# A Minibinder for a DUF3991 Domain-Containing Protein

The target was a DUF3991 domain-containing protein from Bacillota, possibly represented by a single domain, and the binder was a 72-residue miniprotein.

Target sequence: MINQNKIYQAVTQKNGYTFRNCAFVGYDGEGKPRYCALRAPSSERKFRQDVENSDKTYGFCMEGRSDRVYEFEAPIDAMSHATLCKLYGIDWREDHRVAEGCLSDKALSRYLNSHPEIREIVFCYDNDVDGKDANGQPRNHGQVQANQSAEAFAKAGYQIFIQTPQTKDFNEDLLTFREMSARSRDGPERTEAEELETTYP

Starting binder: MVRVRILLVMIADHPDADDPEALRRRYRGLLAPPGRRPRLFRLPGGRVVLSYADDDDADDAEVRAAVDRQFR

Predicted starting complex, target first:
């Protein structure tokens, strides 16, 4: 598991039952935990909760050493993005990653203030193709927010990209990649190789 | 109606905006499905979009219209 120092197993008890969850922890500059997101470890149990008194400005992050930061809605997407990079042969430890815990830029803004070397931001918010607003009208909430934030940070002088997940989010992209890889182990090698190659006209 | 997938959006003034090979090297994990032809479009407001269509034979105007719908 990538970045084991910031990801833990949390044990909680409710109504006489014991639950085990993944905990994604954010720390302040003194190393004190200030944020924790709890998530069920499997897709069969849908559980997500921020620990009481969490401060989202100290949201989950993965420190890098480059001038590039990837910005996410949720810690699992940041971890899945790094895992996809590793599977593509990219050194995922090179770049910074920050996860908000919601559609916000508070954790990103704090991170940028403490990392003045960062000059490039890649917004990696969800691709909510089936999203709807309160009136039932189509609205891709993640991509709308990515575009609004991109405009704001570009005005602040950063180099801006938006990297859209192929599915709803990068965690689902990773799950889809592993499903295709499992089928390729049982089938033709050509399919797996074709999915990994890049062809540009 | 043509469907499109957005691979990458660049905000204006990026030095690599016309250099697909530099973009591919930098964002290799943003791969189109095998065999799909990626297309590059400049949108109003100076944005540059790298995308592909589910129909490689669709003309650029049709693909452009589908891309524009995703940014409404």
């Amino acid at each position: 598991m990538i970045n084991q120092n910031k990801i833990y197993q949390a044990v909680t008890q409710k109504n006489g039952y014991t639950f085990r969850n993944c905990a994604f922890v954010g720390y302040d500059g003194e190393g004190k935990p200030r944020y924790c997101a709890l998530r069920a470890p499997s897709s069969e149990r849908k559980f997500r909760q921020d620990v009481e008194n969490s401060d989202k400005t100290y949201g989950f992050c993965m420190e890098g050493r480059s001038d590039r930061v990837y910005e996410f809605e949720a810690p699992i997407d940041a971890m899945s993005h790094a895992t996809l990079c590793k599977l593509y042969g990219i050194d995922w430890r090179e770049d910074h990653r920050v996860a908000e815990g919601c559609l916000s830029d508070k954790a990103l803004s704090r991170y940028l203030n403490s990392h003045p070397e960062i000059r490039e931001i890649v917004f990696c918010y969800d691709n909510d193709v089936d999203g709807k607003d309160a009136n039932g009208q189509p609205r891709n909430h993640g991509q709308v927010q990515a575009n609004q934030s991109a405009e704001a940070f570009a005005k602040a002088g950063y180099q801006i990209f938006i990297q859209t997940p192929q599915t709803k989010d990068f965690n689902e992209d990773l799950l889809t990649f592993r499903e295709m890889s499992a089928r390729s182990r049982d089938g033709p090698e050509r399919t797996e190789a074709e999915e990994l190659e890049t062809t540009y006209p | 109606m043509v469907r499109v997938r957005i691979l990458l959006v660049m905000i204006a003034d990026h030095p690599d905006a016309d250099d697909p090979e530099a973009l591919r090297r930098r964002y290799r994990g943003l791969l189109a499905p095998p065999g799909r032809r990626p297309r590059l479009f400049r949108l109003p407001g100076g944005r540059v979009v790298l995308s592909y269509a589910d129909d490689d034979d669709a003309d650029d105007a049709e693909v452009r219209a589908a891309v524009d719908r995703q940014f409404r």

The target's site included a strand from Gln159 to Thr164, the loop residue Gln166, further strand residues Arg68, Tyr70 and Val122, and a helical patch around Leu84, Cys85 and Tyr88. All complexes were modelled, and all outcomes were predictions drawn from them, not measurements. Each variant was built on and compared with the incumbent, the best design up to that point.

## 1. R28L+P34K

With R28L+P34K, the predicted interface was likely as good as the incumbent's. Binder Arg28 had only grazed target Ile90, whereas leucine packed against Ile90 and Cys85 in a shifted pose. Lys34, replacing a proline without steady contacts, merely brushed target Thr199. The added nonpolar contact brought no net benefit, and neither substitution was kept.

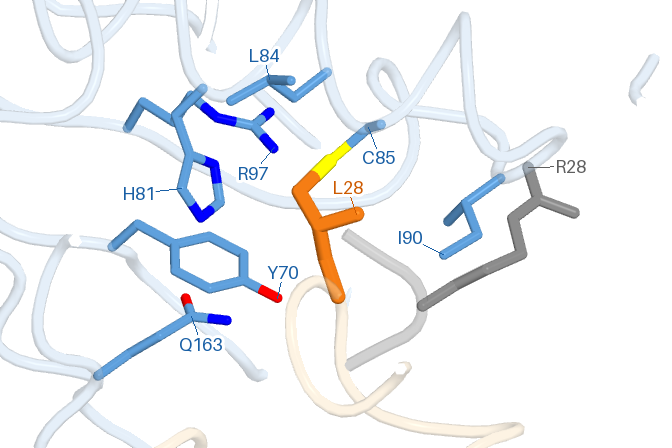
R28L near target Leu84, Cys85 and Ile90, with the old binder overlaid on the new pose (old side chain gray, new orange, target residues blue). Each close-up shows one of several predicted models, with close polar atoms joined by dashes; the text goes by what most predictions agree on, which may be fewer bonds.

## 2. R26K

The R26K mutant was expected to bind much as the incumbent did, and was set aside. Binder Arg26, in the first helix, had formed a salt bridge with target Glu120 while lying near the like-charged Arg68. Lysine lost the bridge and scarcely reached Arg68, so attraction and repulsion may have faded together.

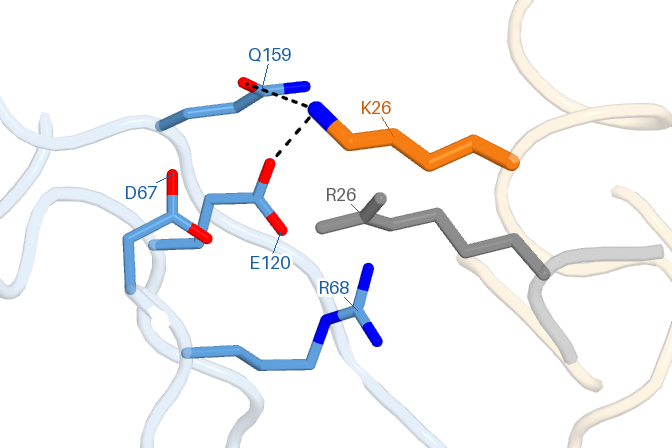
R26K beside target Arg68 and Glu120.

## 3. L31V

L31V registered as possibly neutral for predicted affinity. The backbone of binder loop residue Leu31 had hydrogen-bonded to target Gln166, while valine made no lasting contact. That bond seemed dispensable, and leucine stayed.

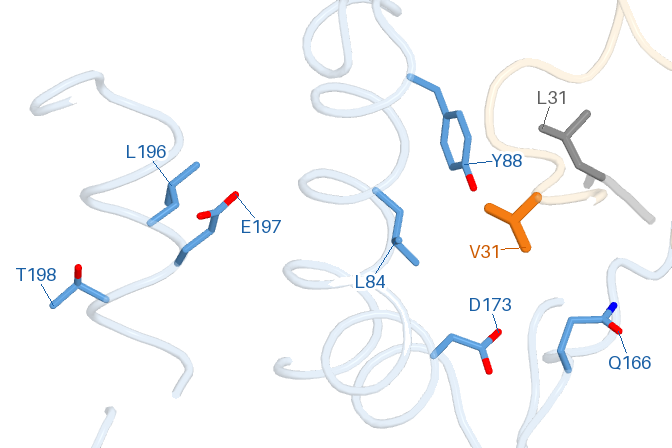
L31V with target Leu84, Tyr88 and Gln166.

## 4. V9T

When V9T was introduced, the predicted verdict was improvement, making it the incumbent. Threonine, β-branched like valine and well suited to a strand, preserved the backbone hydrogen bond and packing with target Ile162. The pose shifted, binder Leu7 gained a backbone bond to target Thr164, and Leu8 packed on Gln163. The benefit probably came from this longer pairing of binder and target strands.

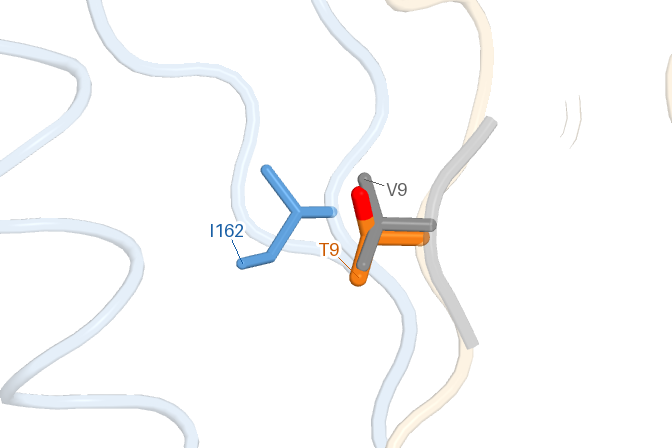
V9T opposite target Ile162.

## 5. Y27F

The predicted outcome for Y27F was a gain of affinity, and it was carried forward. Binder Tyr27 had hydrogen-bonded to target Glu120 and packed on Phe161. Without the hydroxyl, the ring packed against Arg68 and Val122 as well as Phe161, although binder Leu30 left Gln163 as the pose moved. Broader packing apparently outweighed the lost polar bond.

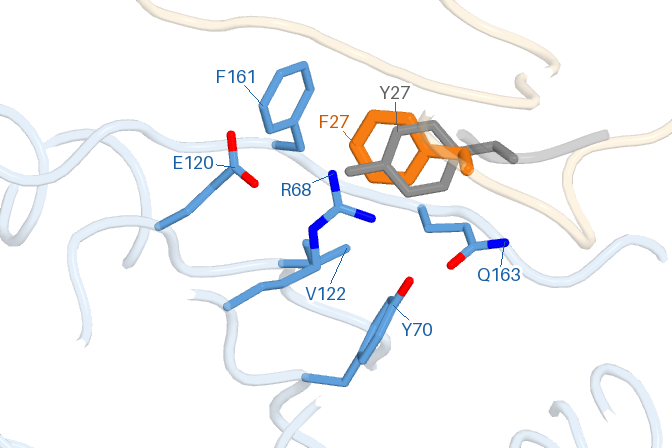
Y27F among target Arg68, Glu120, Val122 and Phe161.

## 6. L8F

For L8F, predicted affinity declined. Binder Leu8 had packed on both target Phe161 and Gln163, but phenylalanine held only Gln163. The rigid ring may have fitted poorly between them, and new packing in the shifted pose, of binder Leu30 on Phe161 and Pro34 on Tyr88, did not compensate.

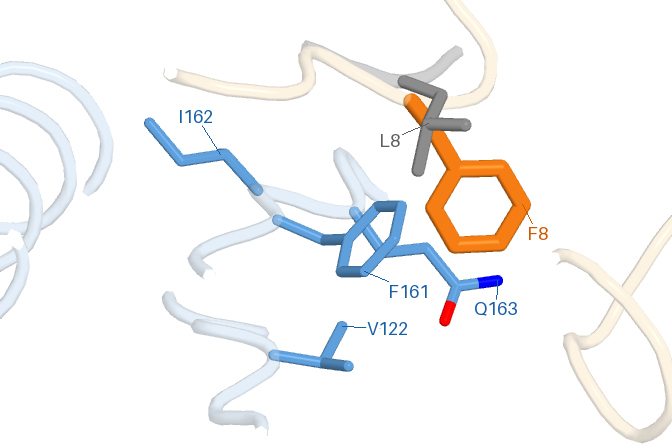
L8F near target Phe161 and Gln163.

## 7. T9P

The predicted interface of T9P was likely far worse than the incumbent's. Binder Thr9 had paired with the backbone of target Ile162, whereas the proline variant could not be placed reliably. Proline lacks an amide hydrogen and distorts strands, which plausibly broke the pairing.

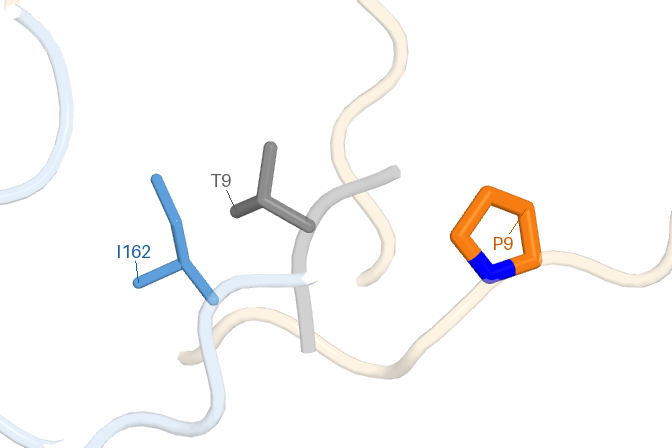
T9P near target Ile162, with the variant overlaid on the earlier design's pose.

## 8. R3H+T9W

The R3H+T9W mutant was expected to bind far less tightly. Binder position 3 made no steady contact either way. Trp9 kept the backbone bond and packing with target Ile162 and added Asn147, but the pose shifted: binder Ile11 gained packing on Ala154 and lost its backbone bond to Ile160. The bulky indole may have pried the strands apart, though it was not tested alone.

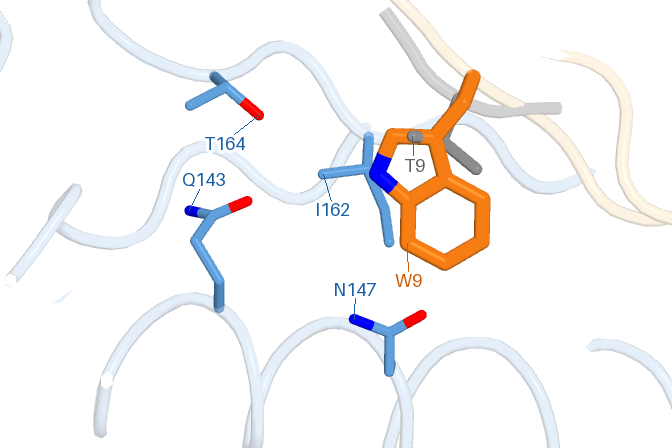
T9W with target Asn147, Ile162 and Thr164.

## 9. A12V

A12V signalled a possible loss of predicted affinity. Binder Ala12, just past the first strand, had skimmed target Gln159 and Ile160; valine packed on Phe161. In the altered pose binder Leu30 gained Arg68, Tyr70 and Phe161, but Leu8 lost Phe161. As with L8F, new contacts seemed a poor exchange for that one.

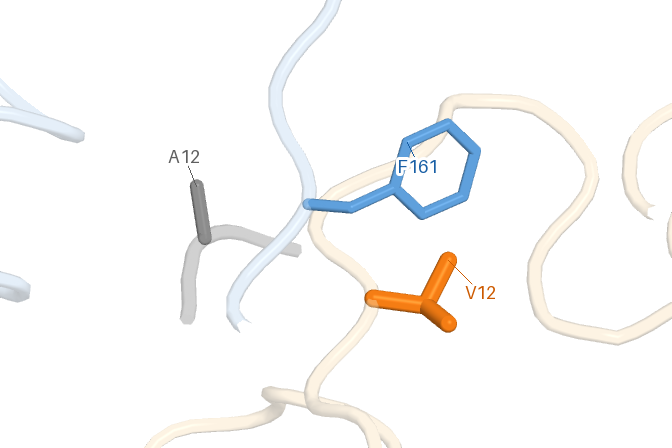
A12V beside target Phe161, with the old binder overlaid on the new pose.

## 10. L8Q+I11P

With L8Q+I11P, the predicted verdict was severe impairment, and no dependable pose emerged. Binder Leu8 had packed on target Phe161 and Gln163, while Ile11 had packed on Ala150 and Ile160 and bonded to the latter's backbone. A polar side chain could have spoiled the packing and proline the pairing; this variant could not separate the two.

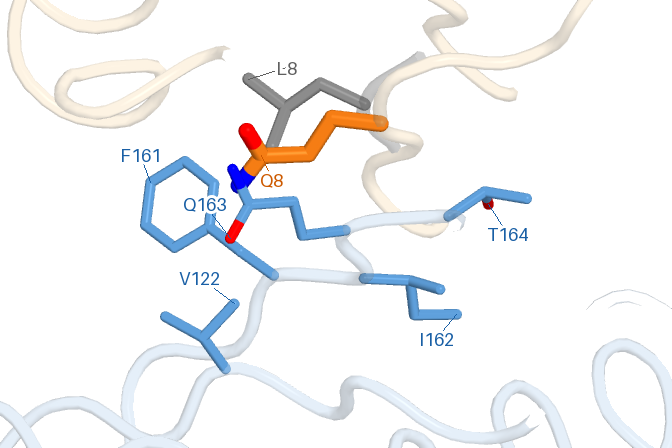
L8Q near target Phe161, Ile162 and Gln163.

## 11. R5E

The predicted outcome for R5E was a loss of affinity. Binder Arg5, in the first strand, had hydrogen-bonded to the backbone of target Gln166. Glutamate, shorter and unable to donate such a bond, made no steady contact, and the pose shifted. Losing that tether was a plausible cause.

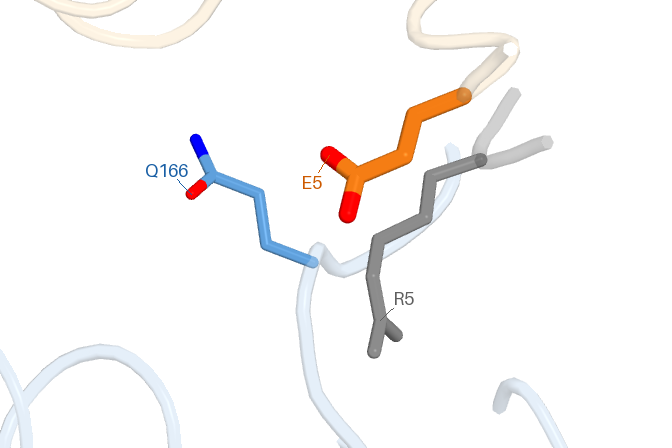
R5E near target Gln166.

## 12. I11N+S51T

For I11N+S51T, predicted affinity improved, and the pair entered the incumbent. Binder Asn11 only brushed target Ala154 and Ile160, giving up isoleucine's packing and backbone bond, while position 51, in the third strand, remained out of contact. In the new pose binder His14 bonded to Glu120, Leu23 packed on Phe161 and Phe27 reached Gln163, though Arg47 lost a salt bridge to Glu151. The gain seemed indirect and could be assigned to neither substitution alone.

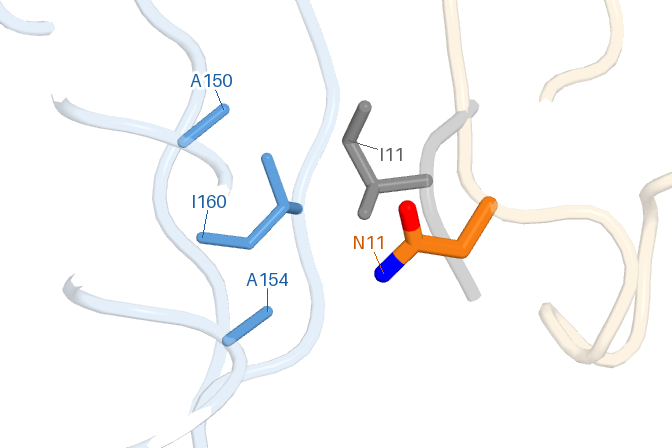
I11N with target Ala150, Ala154 and Ile160.

## 13. H14E+A32I

The predicted interface of H14E+A32I was likely better than the incumbent's, and both substitutions were retained. Binder His14 had bonded to target Glu120 and packed on Gln159 and Phe161; glutamate kept none of this. Ile32 grazed Tyr88, where alanine had made no steady contact.

As the pose moved, binder Arg28 formed a salt bridge with target Asp95, despite nearing Arg68, and the Gly29 backbone bonded to Gln163. Packing was lost between Thr9 and Ile162, Leu23 and Phe161, and Leu30 and Leu84. The reseated loop may explain the gain, but neither substitution was isolated.

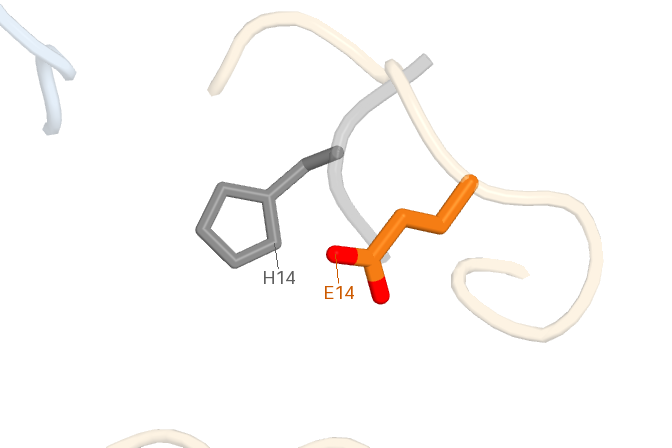
H14E with the old binder overlaid on the new pose and no target residue close enough to draw.

## 14. R26L+Y52P

The R26L+Y52P mutant was expected to bind far more weakly. Binder Leu26 packed on target Phe161, where arginine had only skimmed Arg68 and Gln159. Pro52 lost tyrosine's hydrogen bond and packing with Gln166. Binder Met10 and Asn11 shifted onto Ala154, while Leu7 and Thr9 lost their backbone bonds and Leu8 left Gln163. Proline may have deformed the binder's sheet, although Leu26 could have contributed.

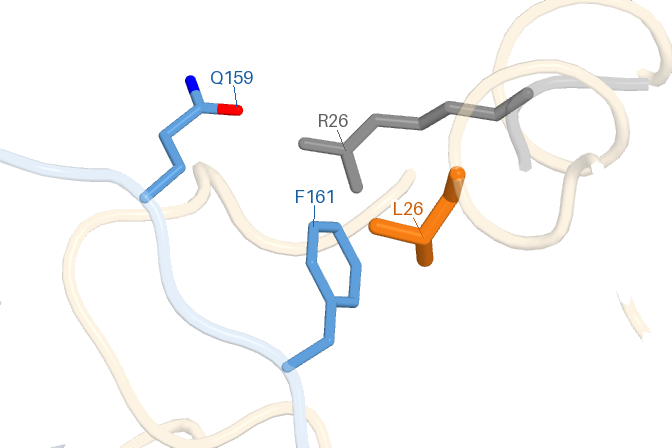
R26L beside target Gln159 and Phe161.

## 15. G29V

G29V pointed to a possible drop in predicted affinity. Binder Val29 packed on target Leu84 and Cys85 but lacked glycine's backbone bond to Gln163. Despite added packing elsewhere, the shifted pose cost binder Arg28 its bridge to Asp95 and Leu31 its hold on Leu84. The side chain seemed to displace its loop neighbours.

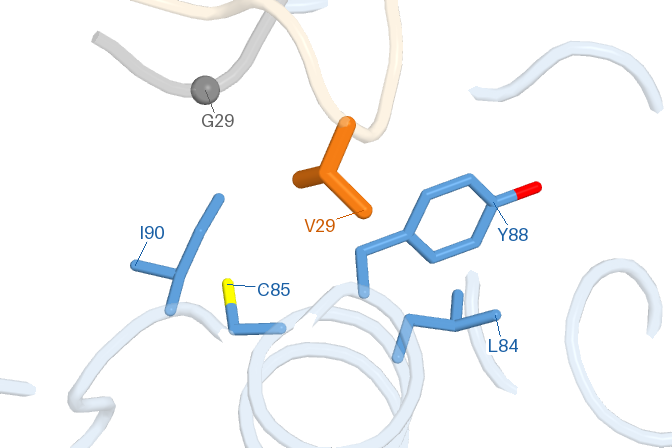
G29V against target Leu84, Cys85, Tyr88 and Ile90, with the old binder overlaid on the new pose.

## 16. L8Q

When L8Q was introduced alone, the predicted verdict was marked impairment. Binder Gln8 still packed on target Phe161 and hydrogen-bonded to Gln163, where leucine had packed. However, binder Phe27 lost Arg68, Val122 and Phe161, and new salt bridges from Arg28 to Asp67 and Glu120 did not make up for it. Leucine probably supported a nonpolar cluster that an amide could not.

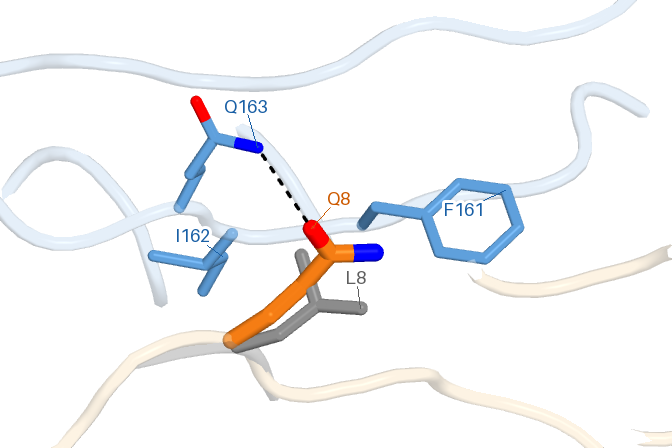
L8Q with target Phe161, Ile162 and Gln163.

## 17. N11S

The predicted outcome for N11S was essentially unchanged affinity, so asparagine stayed. Binder Asn11 had lightly touched target Gln159 and Ile160, and serine brushed only Ile160, while binder Glu14 gained packing on Phe161. Either small polar residue appeared acceptable at this end of the strand.

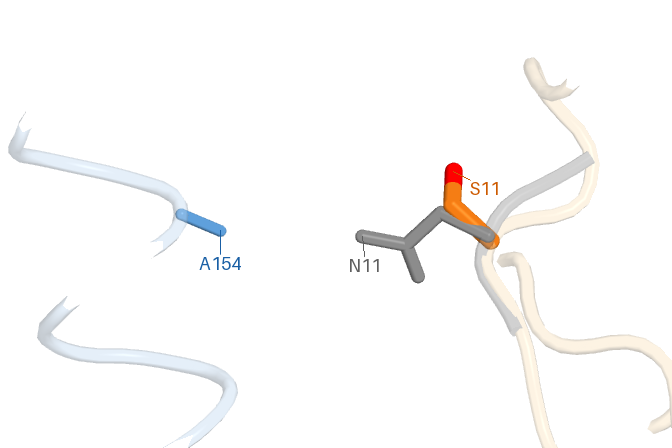
N11S near target Ala154.

## 18. G29Y

For G29Y, predicted affinity fell. In place of glycine's backbone bond, binder Tyr29 hydrogen-bonded to target Tyr70 and Gln163 and packed on both, along with His81, Cys85, Tyr88 and Ile90. Yet binder Leu31 lost Leu84 and Cys85, and Leu8 lost Phe161. Like valine, tyrosine seemed to make its contacts at the expense of more useful ones.

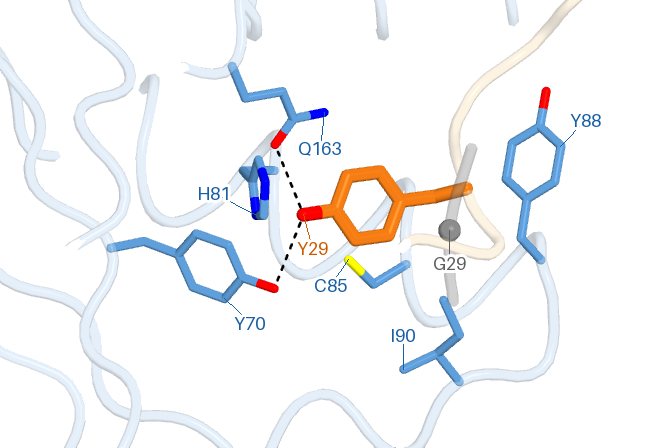
G29Y among target Tyr70, His81, Cys85, Tyr88, Ile90 and Gln163, with the old binder overlaid on the new pose.

## The final design and the target's preferences

The best design, from variant 13, carried V9T+I11N+H14E+Y27F+A32I+S51T. It was predicted to bind far better than the starting binder, through a confidently modelled interface.

Final binder: MVRVRILLTMNADEPDADDPEALRRRFRGLLIPPGRRPRLFRLPGGRVVLTYADDDDADDAEVRAAVDRQFR

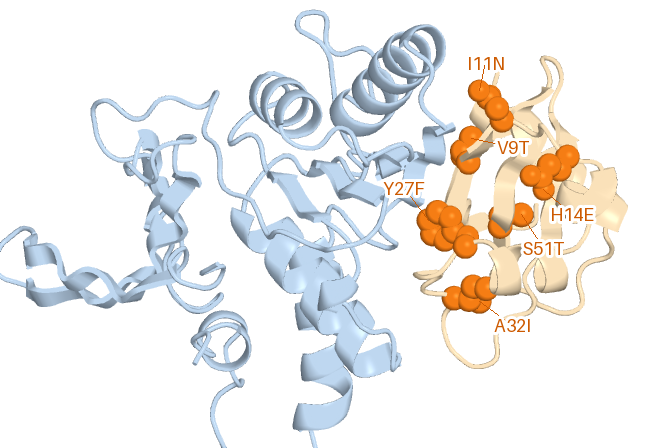
The whole final complex, with the target pale blue, the binder pale orange and side chains differing from the start as orange spheres.

The predictions favored strand pairing, with the backbones of binder Leu7 and Thr9 bonded to target Thr164 and Ile162. Position 9 did best with compact, β-branched threonine. Target Phe161 anchored a nonpolar cluster of binder Leu8, Met10 and Phe27, in which leucine outperformed phenylalanine and glutamine at 8, and phenylalanine outperformed tyrosine at 27.

In the binder loop, the models favored glycine at 29, whose backbone bonded to target Gln163. Beside it, Arg28 bridged to Asp95 and Leu31 packed on Leu84, Cys85 and Tyr88. Binder Arg47 and Tyr52 added hydrogen bonds to Asn147 and Gln166, while position 11 accepted either asparagine or serine.

The predictions argued against proline in the binder's strands, glutamate at 5, valine at 12, added bulk at 29 and probably a large ring at 9. Extra contacts tended not to help when they disturbed the paired strands, the cluster on Phe161 or the seating of the loop.